Mutating a nanobody against a DUF3253 domain-containing protein

The target is a DUF3253 domain-containing protein from Alphaproteobacteria.

Target sequence: MQKQSDNAVIDRTIMALLATLESGKSLDPTLVARQIAGPDEQKWRLVMKPIRARAIALAHDESLVILRKGKPADPDNFKGLYRLGPVE

Starting nanobody, numbered sequentially along its chain: QVQLVESGGGLVQAGGSLRLSCAASGRIRIGDAMGWFRQAPGKEREFVAAIMRFIDITYYADSVKGRFTISRDNAKNTVYLQMNSLKPEDTAVYYCAALRVRPGRPITVSLVDYWGQGTQVTVSS

Folding the sequences together gives this model.
């Protein structure tokens, strides 16, 4: 499976959606999934794990921040619902 | 480290056109942008235009919208500024920049991580 081409699509989609946020807002990762895979939940839910993996990589690159309950989370140690934010 | 090298400046009559180029060496982050600032004599350096490194999102200062177009060639790690309908007020040293962009916030010099050396653009009446 060509993981690098999938990664580029995910990265581009995350960065595009982050770039359109209003100040102080965050991005729901399910919106990233719907943008990539369309509105059918059976399809977009399948990209949620790859999205999470790219979000972690982009956080390490300092291209975004992973947020839990409105606060920055450790990209190597977080569980549950999260959102994506621009770097400050 | 990133190095930025501008070219394409010069003297042009009002109403004319110039195209600036900026070649980058080194790694620019996926979430970062490249762009242009300018500084006229006796004034502070001000934002002109920027384009995101990885996605086709562009930003323009109000004073240049409709006259300037920013573009990039990722294979050459280069950005271009096409300047049309030039006015004497556009006279300045133009600096290439590698910068962060924060959504919903103004683009200012504080976001710039790396600067080029600058290229002079002079627009005569």
């Amino acid at each position: 499976m060509q993981k690098q081409s999938d990664n580029a699509v995910i990265d581009r989609t995350i960065m595009a959606l982050l770039a359109t946020l209003e100040s102080g807002k965050s991005l729901d990762p399910t919106l990233v999934a719907r943008q990539i895979a369309g509105p059918d939940e059976q399809k977009w839910r399948l990209v949620m794990k790859p999205i999470r993996a790219r979000a972690i990589a982009l956080a390490h690159d300092e291209s975004l921040v992973i947020l839990r309950k409105g606060k920055p989370a450790d990209p190597d140690n977080f569980k549950g619902l999260y959102r994506l934010g621009p770097v400050e | 480290q990133v190095q930025l090298v501008e070219s394409g400046g010069g003297l042009v009559q009002a109403g004319g056109s110039l195209r600036l180029s900026c070649a980058a060496s080194g790694r620019i982050r996926i979430g970062d942008a490249m762009g242009w600032f300018r500084q006229a004599p006796g004034k502070e350096r001000e934002f002109v235009a920027a384009i995101m490194r990885f996605i086709d999102i562009t930003y323009y200062a109000d004073s240049v919208k409709g006259r300037f177009t920013i573009s990039r060639d990722n294979a050459k790690n280069t950005v271009y500024l096409q300047m049309n309908s030039l006015k004497p007020e556009d006279t300045a040293v133009y600096y290439c920049a590698a910068l962060r962009v924060r959504p919903g916030r103004p683009i200012t010099v504080s976001l710039v991580d790396y600067w080029g050396q600058g290229t002079q653009v002079t627009v005569s009446s």

Every structure here is computed rather than measured, as is every verdict on whether binding rises, falls or stays level.

When R102S is introduced into the starting design, our first incumbent, predicted binding declines. The binder's Arg102, in CDR3, only grazes the target's Val87 and Glu88, yet with serine there the complex cannot be modelled reliably. Perhaps a long, positive side chain near that glutamate matters more than so light a touch suggests. We keep the arginine.

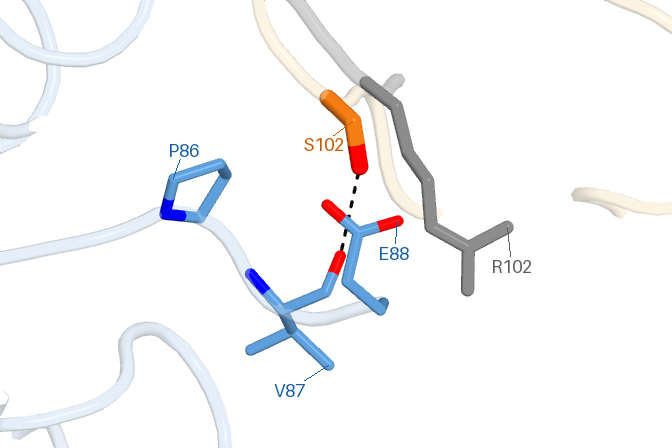
R102S beside target Pro86, Val87 and Glu88, with the old side chain in gray, the new one in orange and target residues in blue. Dashes in these pictures mark polar contacts in a single prediction; the text follows the consensus of the predictions, so the two can differ.

The next mutation, M34I, probably impairs binding. The binder's Met34, in CDR1, has no consistent contact with the target, and the isoleucine variant finds no dependable placement. The contacts don't explain this result, and the incumbent stays.

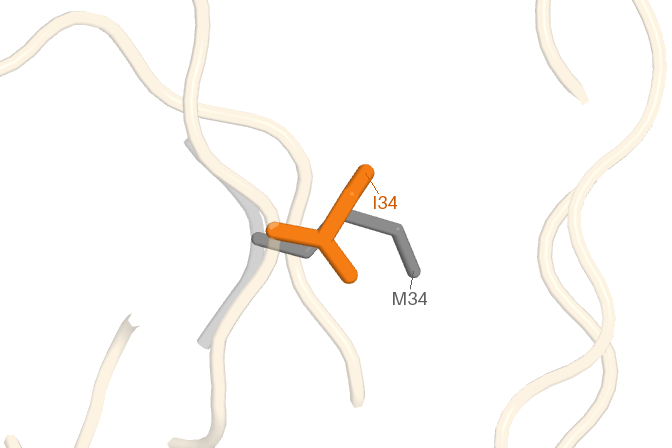
M34I, with no target residue close enough to draw.

Versus the incumbent, the I30L+I55F+R100L variant is probably the weaker binder. In the nanobody, Ile30 of CDR1 rests against the target's Leu58, Ile55 of CDR2 lies on its helical residues Arg12, Met15 and Ala16, and Arg100 of CDR3 leans on its Val87. All three loops change at once, and the binding mode becomes uncertain. The replacements are all hydrophobic, so greasiness alone seems insufficient, but we cannot single out a culprit. None is kept.

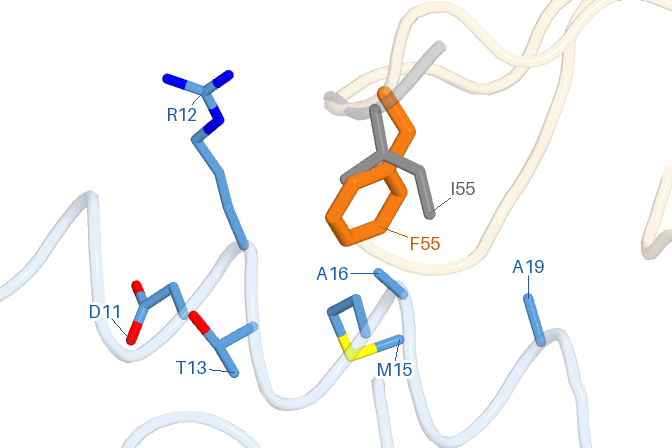
I55F among target Asp11, Arg12, Thr13, Met15, Ala16 and Ala19.

Now we log R27K+F54I+R105I, and predicted affinity is greatly improved. In the binder's CDR1, Lys27 preserves the salt bridge that arginine made with the target's Asp61. In CDR2, Phe54 lay against target Ala8, Asp11 and Arg12, whereas Ile54 sits on Asp11, Arg12 and Met15. In CDR3, Arg105 brushed target Ser23 and Glu88, and Ile105 has no lasting contact. A branched aliphatic side chain meeting methionine is an attractive explanation, though the gain belongs to the three mutations together. This variant becomes the incumbent.

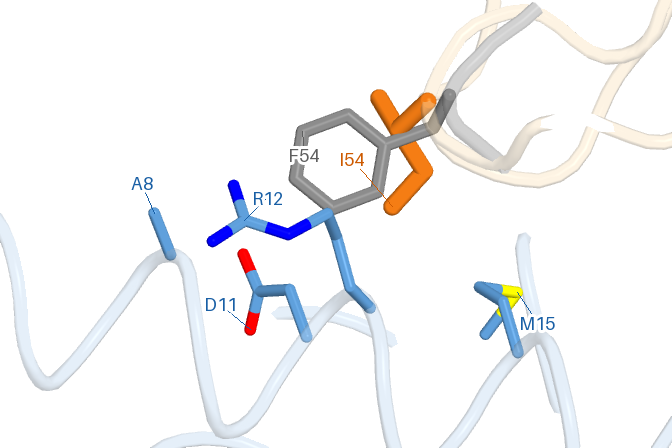
F54I beside target Ala8, Asp11, Arg12 and Met15.

For the binder carrying R29I, predicted association is strongly disfavored relative to the incumbent. Arg29, in CDR1, both lies against the target's Glu62 and forms a salt bridge with it. Isoleucine has neither the charge nor the reach, and no credible complex emerges. Because this mutation comes alone, we have good reason to suspect that the charge pair anchors the loop. Arg29 stays.

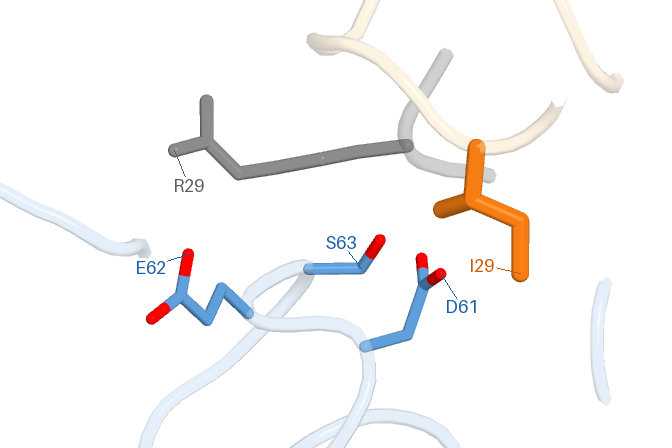
R29I near target Asp61, Glu62 and Ser63, with the variant laid onto the earlier design's pose.

When L99M goes into the incumbent, computed binding improves. Neither leucine nor methionine at this CDR3 position keeps in contact with the target, so the interface offers no direct explanation. The more flexible methionine might help the loop settle, but that is conjecture. We carry Met99 forward.

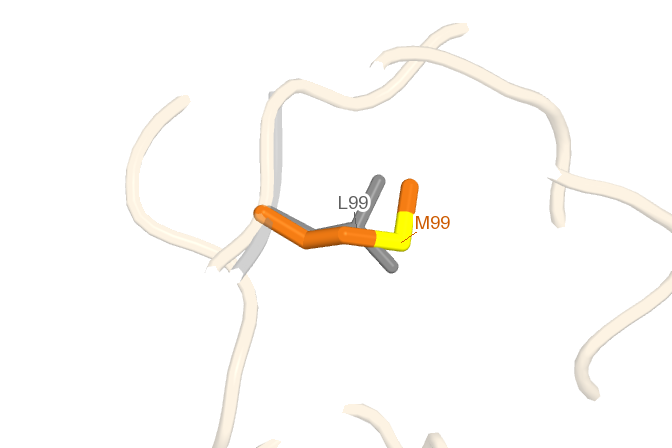
L99M, with no target residue near enough to be shown.

I57L probably makes no real difference to binding. In the binder's CDR2, isoleucine and leucine alike just skim the target's Ala19. The binder's Pro103 also picks up contact with that alanine, to no evident benefit. Position 57 looks peripheral enough to accept either isomer, and the incumbent keeps Ile57.

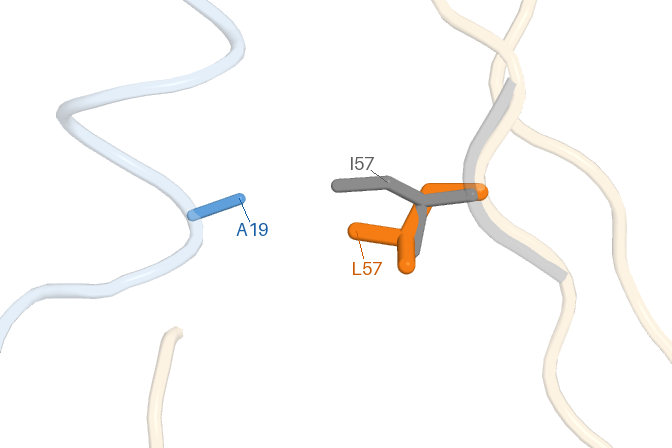
I57L next to target Ala19.

Against the incumbent, the R102H variant is probably a much weaker binder. By now the binder's Arg102 lies along the target's Glu88 and hydrogen bonds to its backbone. Histidine touches both Val87 and Glu88 and moves the hydrogen bond to the backbone of Val87, while the binder's Pro103 again gains Ala19. So the variant has no shortage of contacts. But histidine, like serine earlier, is shorter than arginine and largely uncharged, which may suit this acidic end of the target poorly. We retain Arg102.

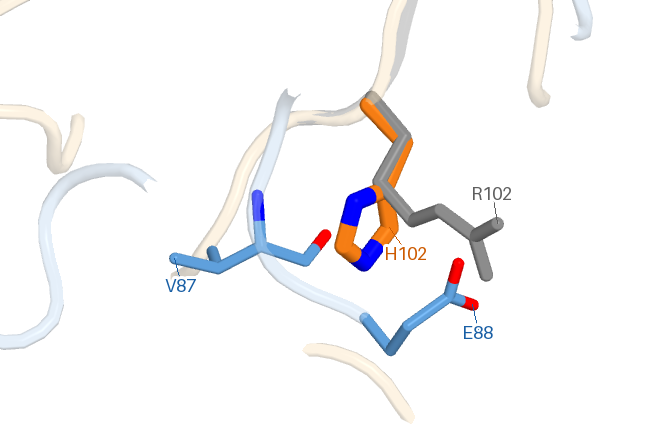
R102H beside target Val87 and Glu88.

Our next entry is R29Y+I30V+I54L, and expected affinity is much worse. Tyrosine cannot reproduce the salt bridge from binder Arg29 to target Glu62. Valine shortens Ile30, which in the incumbent nestles against target Leu58 and Asp61 while making backbone hydrogen bonds to Asp61 and Ser63. Leucine changes the branching of Ile54 over target Asp11, Arg12 and Met15. The variant has no well-defined binding mode and is dropped. Losing Arg29 could be enough, as R29I suggests, so we learn little about the two conservative swaps.

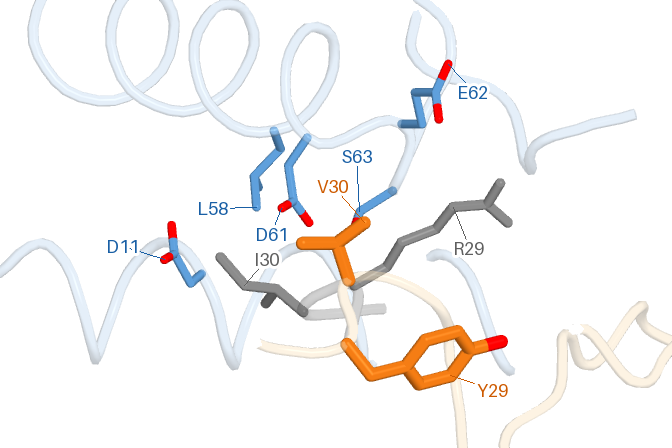
I30V and R29Y near target Asp11, Leu58, Asp61, Glu62 and Ser63, with the variant laid onto the earlier design's pose.

With K27R+R29Y+R102A, association is predicted to be far less favorable than for the incumbent. The binder's Lys27 now only brushes the target's Asp61, so restoring arginine there seems a small matter. The other mutations remove the arginines that engage target Glu62 and Glu88, and the model cannot place the nanobody with any certainty. Both positions have already suffered from single replacements, making them the likelier causes. The incumbent is unchanged.

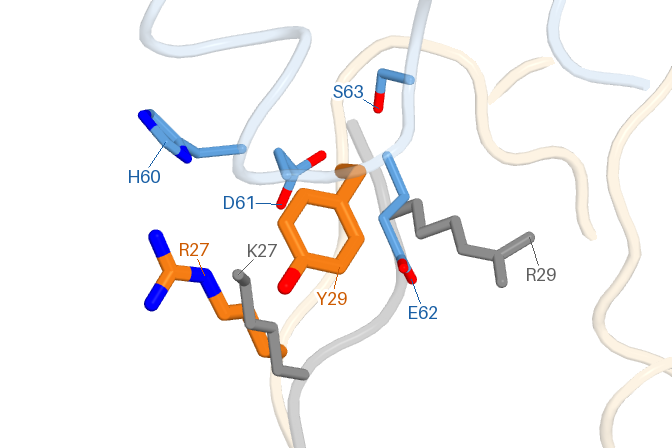
R29Y and K27R near target His60, Asp61, Glu62 and Ser63, with the variant laid onto the earlier design's pose.

When I55E is introduced, modelled binding falls sharply. The binder's Ile55 covers the target's Arg12, Met15 and Ala16. You might expect glutamate to pair with that arginine, but no reliable complex forms. Methionine, alanine and the hydrocarbon stem of arginine make a largely nonpolar surface, where stripping water from a carboxylate would presumably be costly. Ile55 stays.

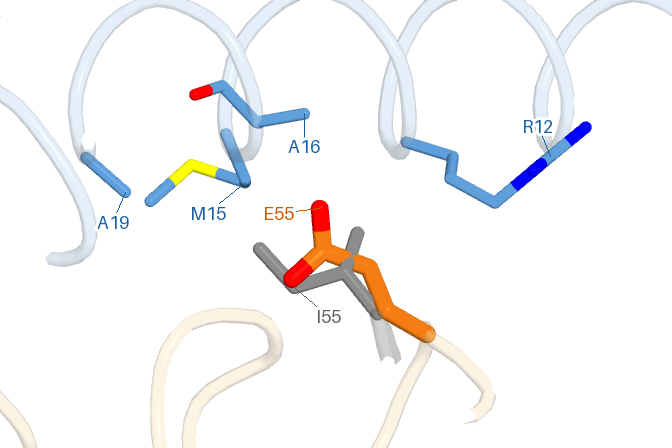
I55E among target Arg12, Met15, Ala16 and Ala19.

One position back, I54D probably impairs binding severely. The binder's Ile54 fits against the target's Asp11, Arg12 and Met15, and with aspartate the model loses any clear arrangement. Here the new charge would face possible repulsion from Asp11, besides giving up hydrophobic contact with Met15. The nearby arginine apparently does not compensate, and we keep isoleucine.

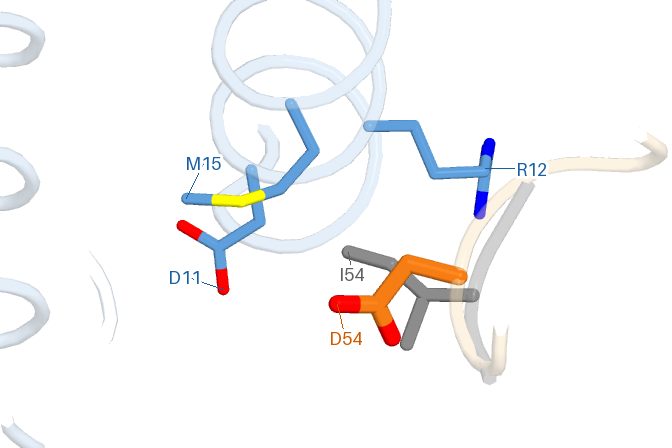
I54D near target Asp11, Arg12 and Met15, with the variant laid onto the earlier design's pose.

Compared with the incumbent, I30M+I55F+R102P probably gives a far weaker binder. This time the nanobody docks differently. Its residue 30 leaves target Leu58, Asp61 and Ser63, and as methionine meets Thr13, Ala16 and Leu17. Phe55 stays near Arg12 and Ala16 but trades Met15 for Thr13, and Pro102 lands on Ala37, having lost the hydrogen bond to Glu88. These new contacts seem a poor exchange for the old polar anchors. We cannot say which mutation drives the move, and we adopt none.

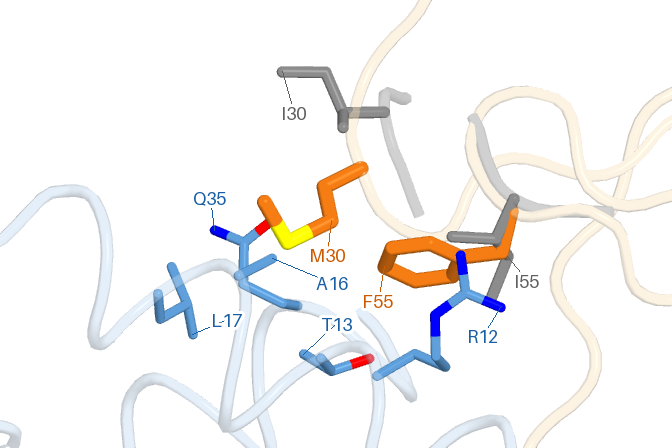
I30M and I55F with target Arg12, Thr13, Ala16, Leu17 and Gln35, the old binder laid onto the new pose.

We log G31P next, and computed affinity drops steeply. Gly31, in the binder's CDR1, makes a backbone hydrogen bond to the target's Ser63. Proline has no amide hydrogen to donate, restricts the backbone and adds bulk where there was no side chain. Any of these could explain why the variant has no convincing place on the target. Glycine remains.

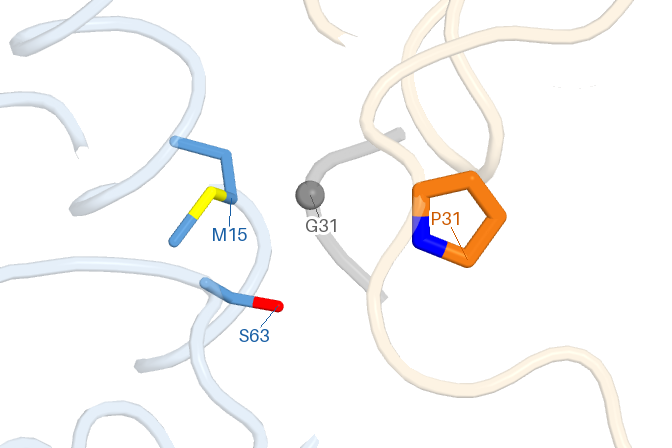
G31P near target Met15 and Ser63, with the variant laid onto the earlier design's pose.

For the binder carrying M34I, now tried on top of R27K+F54I+R105I+L99M, predicted association is favored over the incumbent. Neither Met34 nor Ile34 holds a contact with the target, so again the interface gives no explanation. This position usually points into a nanobody's core and might influence how the loops sit. The same mutation scored a loss in the starting design, so its effect appears to depend on the rest of the sequence. Ile34 joins the incumbent.

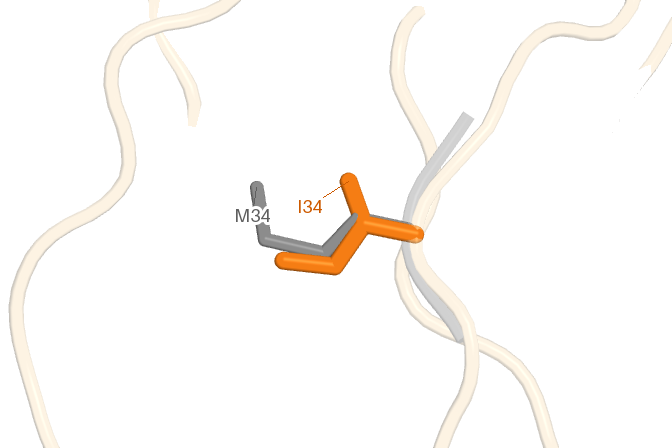
M34I in this later background, with no target residue within drawing range.

When P103I enters the incumbent, predicted binding declines steeply. Pro103, in the binder's CDR3, tucks against the target's Leu21 and Pro86. Isoleucine loses both and merely grazes Ala19. Since it too is hydrophobic, the likely difference is proline's compact ring and its hold on the shape of the loop. We keep Pro103.

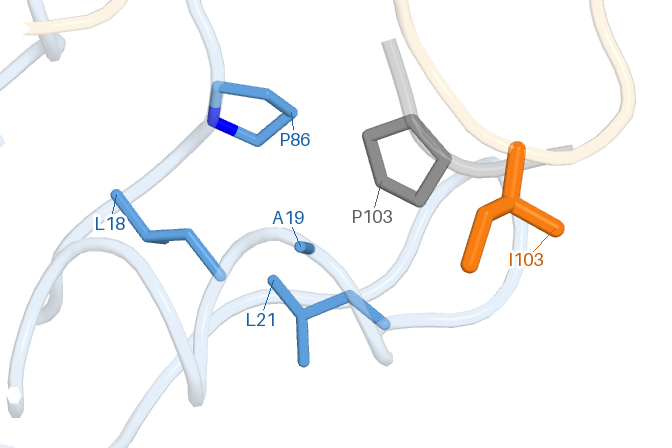
P103I among target Leu18, Ala19, Leu21 and Pro86.

R29H+G31Q+I54R probably does heavy damage to binding. Histidine displaces the binder arginine that pairs with target Glu62, and glutamine adds a side chain where Gly31 bonds to target Ser63. Arg54 could in principle pair with target Asp11, but would also bring positive charge beside Arg12 and Met15. No trustworthy complex results. Each position has proved sensitive on its own, so the blame cannot be divided, and the variant is set aside.

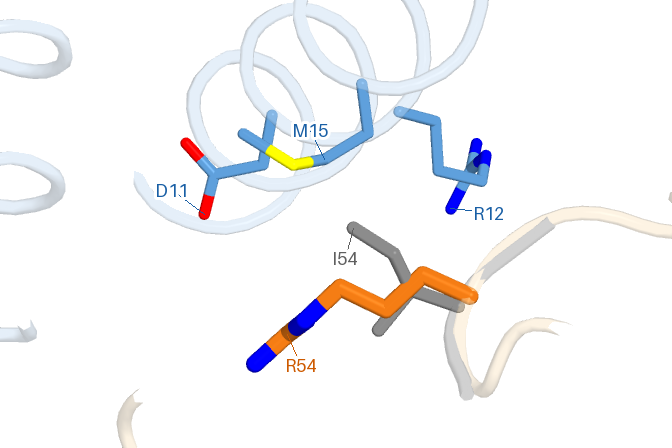
I54R near target Asp11, Arg12 and Met15, with the variant laid onto the earlier design's pose.

Versus the incumbent, the K27R+I54F+P103R variant is probably much the weaker binder. The binder's Lys27 by now has no persistent contact to lose. Phenylalanine returns in place of the Ile54 that reaches target Met15, and a long, charged arginine replaces the proline against target Leu21 and Pro86. The docking becomes uncertain. Given P103I, losing the proline could suffice, so this step does not isolate the effect of the two reversions. The incumbent stands.

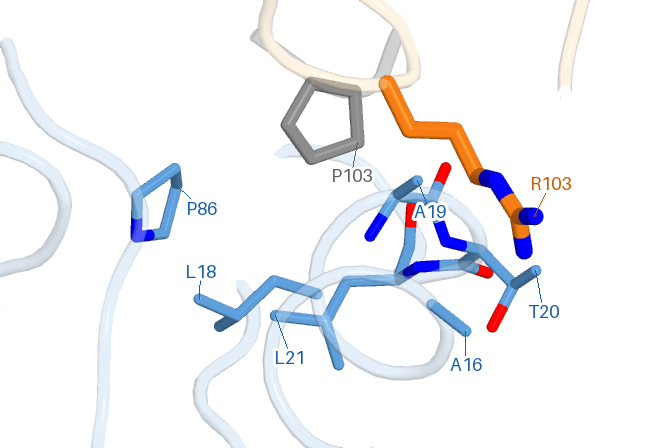
P103R near target Ala16, Leu18, Ala19, Thr20, Leu21 and Pro86, with the variant laid onto the earlier design's pose.

That leaves R27K+M34I+F54I+L99M+R105I as the best design overall, with a confidently modelled interface and predicted binding far better than at the start.

Its sequence is: QVQLVESGGGLVQAGGSLRLSCAASGKIRIGDAIGWFRQAPGKEREFVAAIMRIIDITYYADSVKGRFTISRDNAKNTVYLQMNSLKPEDTAVYYCAAMRVRPGIPITVSLVDYWGQGTQVTVSS

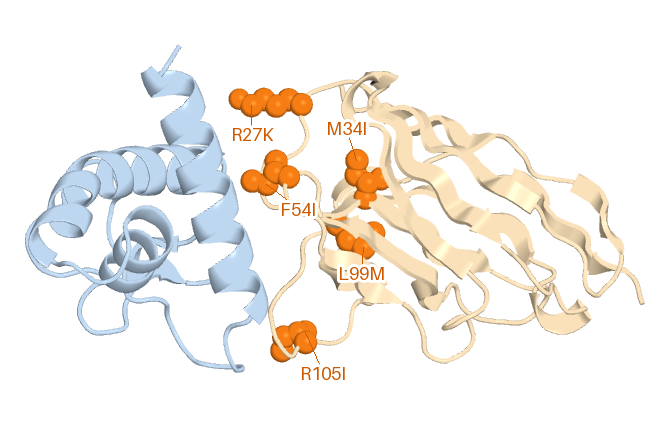
The whole final complex, with the target in pale blue, the binder in pale orange and side chains that differ from the start as orange spheres.

So what does this target want from a binder? Around its Leu58 and its Asp61 to Ser63 stretch, the predictions favor a CDR1 with Arg29 for the salt bridge to Glu62, followed by Ile30 and Gly31 for close fit and backbone hydrogen bonds. The evidence for Ile30 is less direct, since it was never changed alone. On the target helix bearing Asp11, Arg12, Met15 and Ala16, they favor branched hydrophobic side chains, with isoleucine at binder positions 54 and 55. In CDR3 they favor Pro103 against target Leu21 and Pro86, and a long, positive Arg102 at Glu88. The binder's Arg100 rests on Val87, though it too was never tested separately.

The predictions argue against acidic residues at binder positions 54 and 55, despite the target's nearby arginine, against giving up Arg29, Arg102 or Pro103, and against proline at 31. Position 57 accepts leucine as readily as isoleucine. Away from direct contact, Met99 and Ile34 each improve predicted binding, but Ile34 does so only in the later background, so a mutation that disappoints once can deserve another try after the design has changed.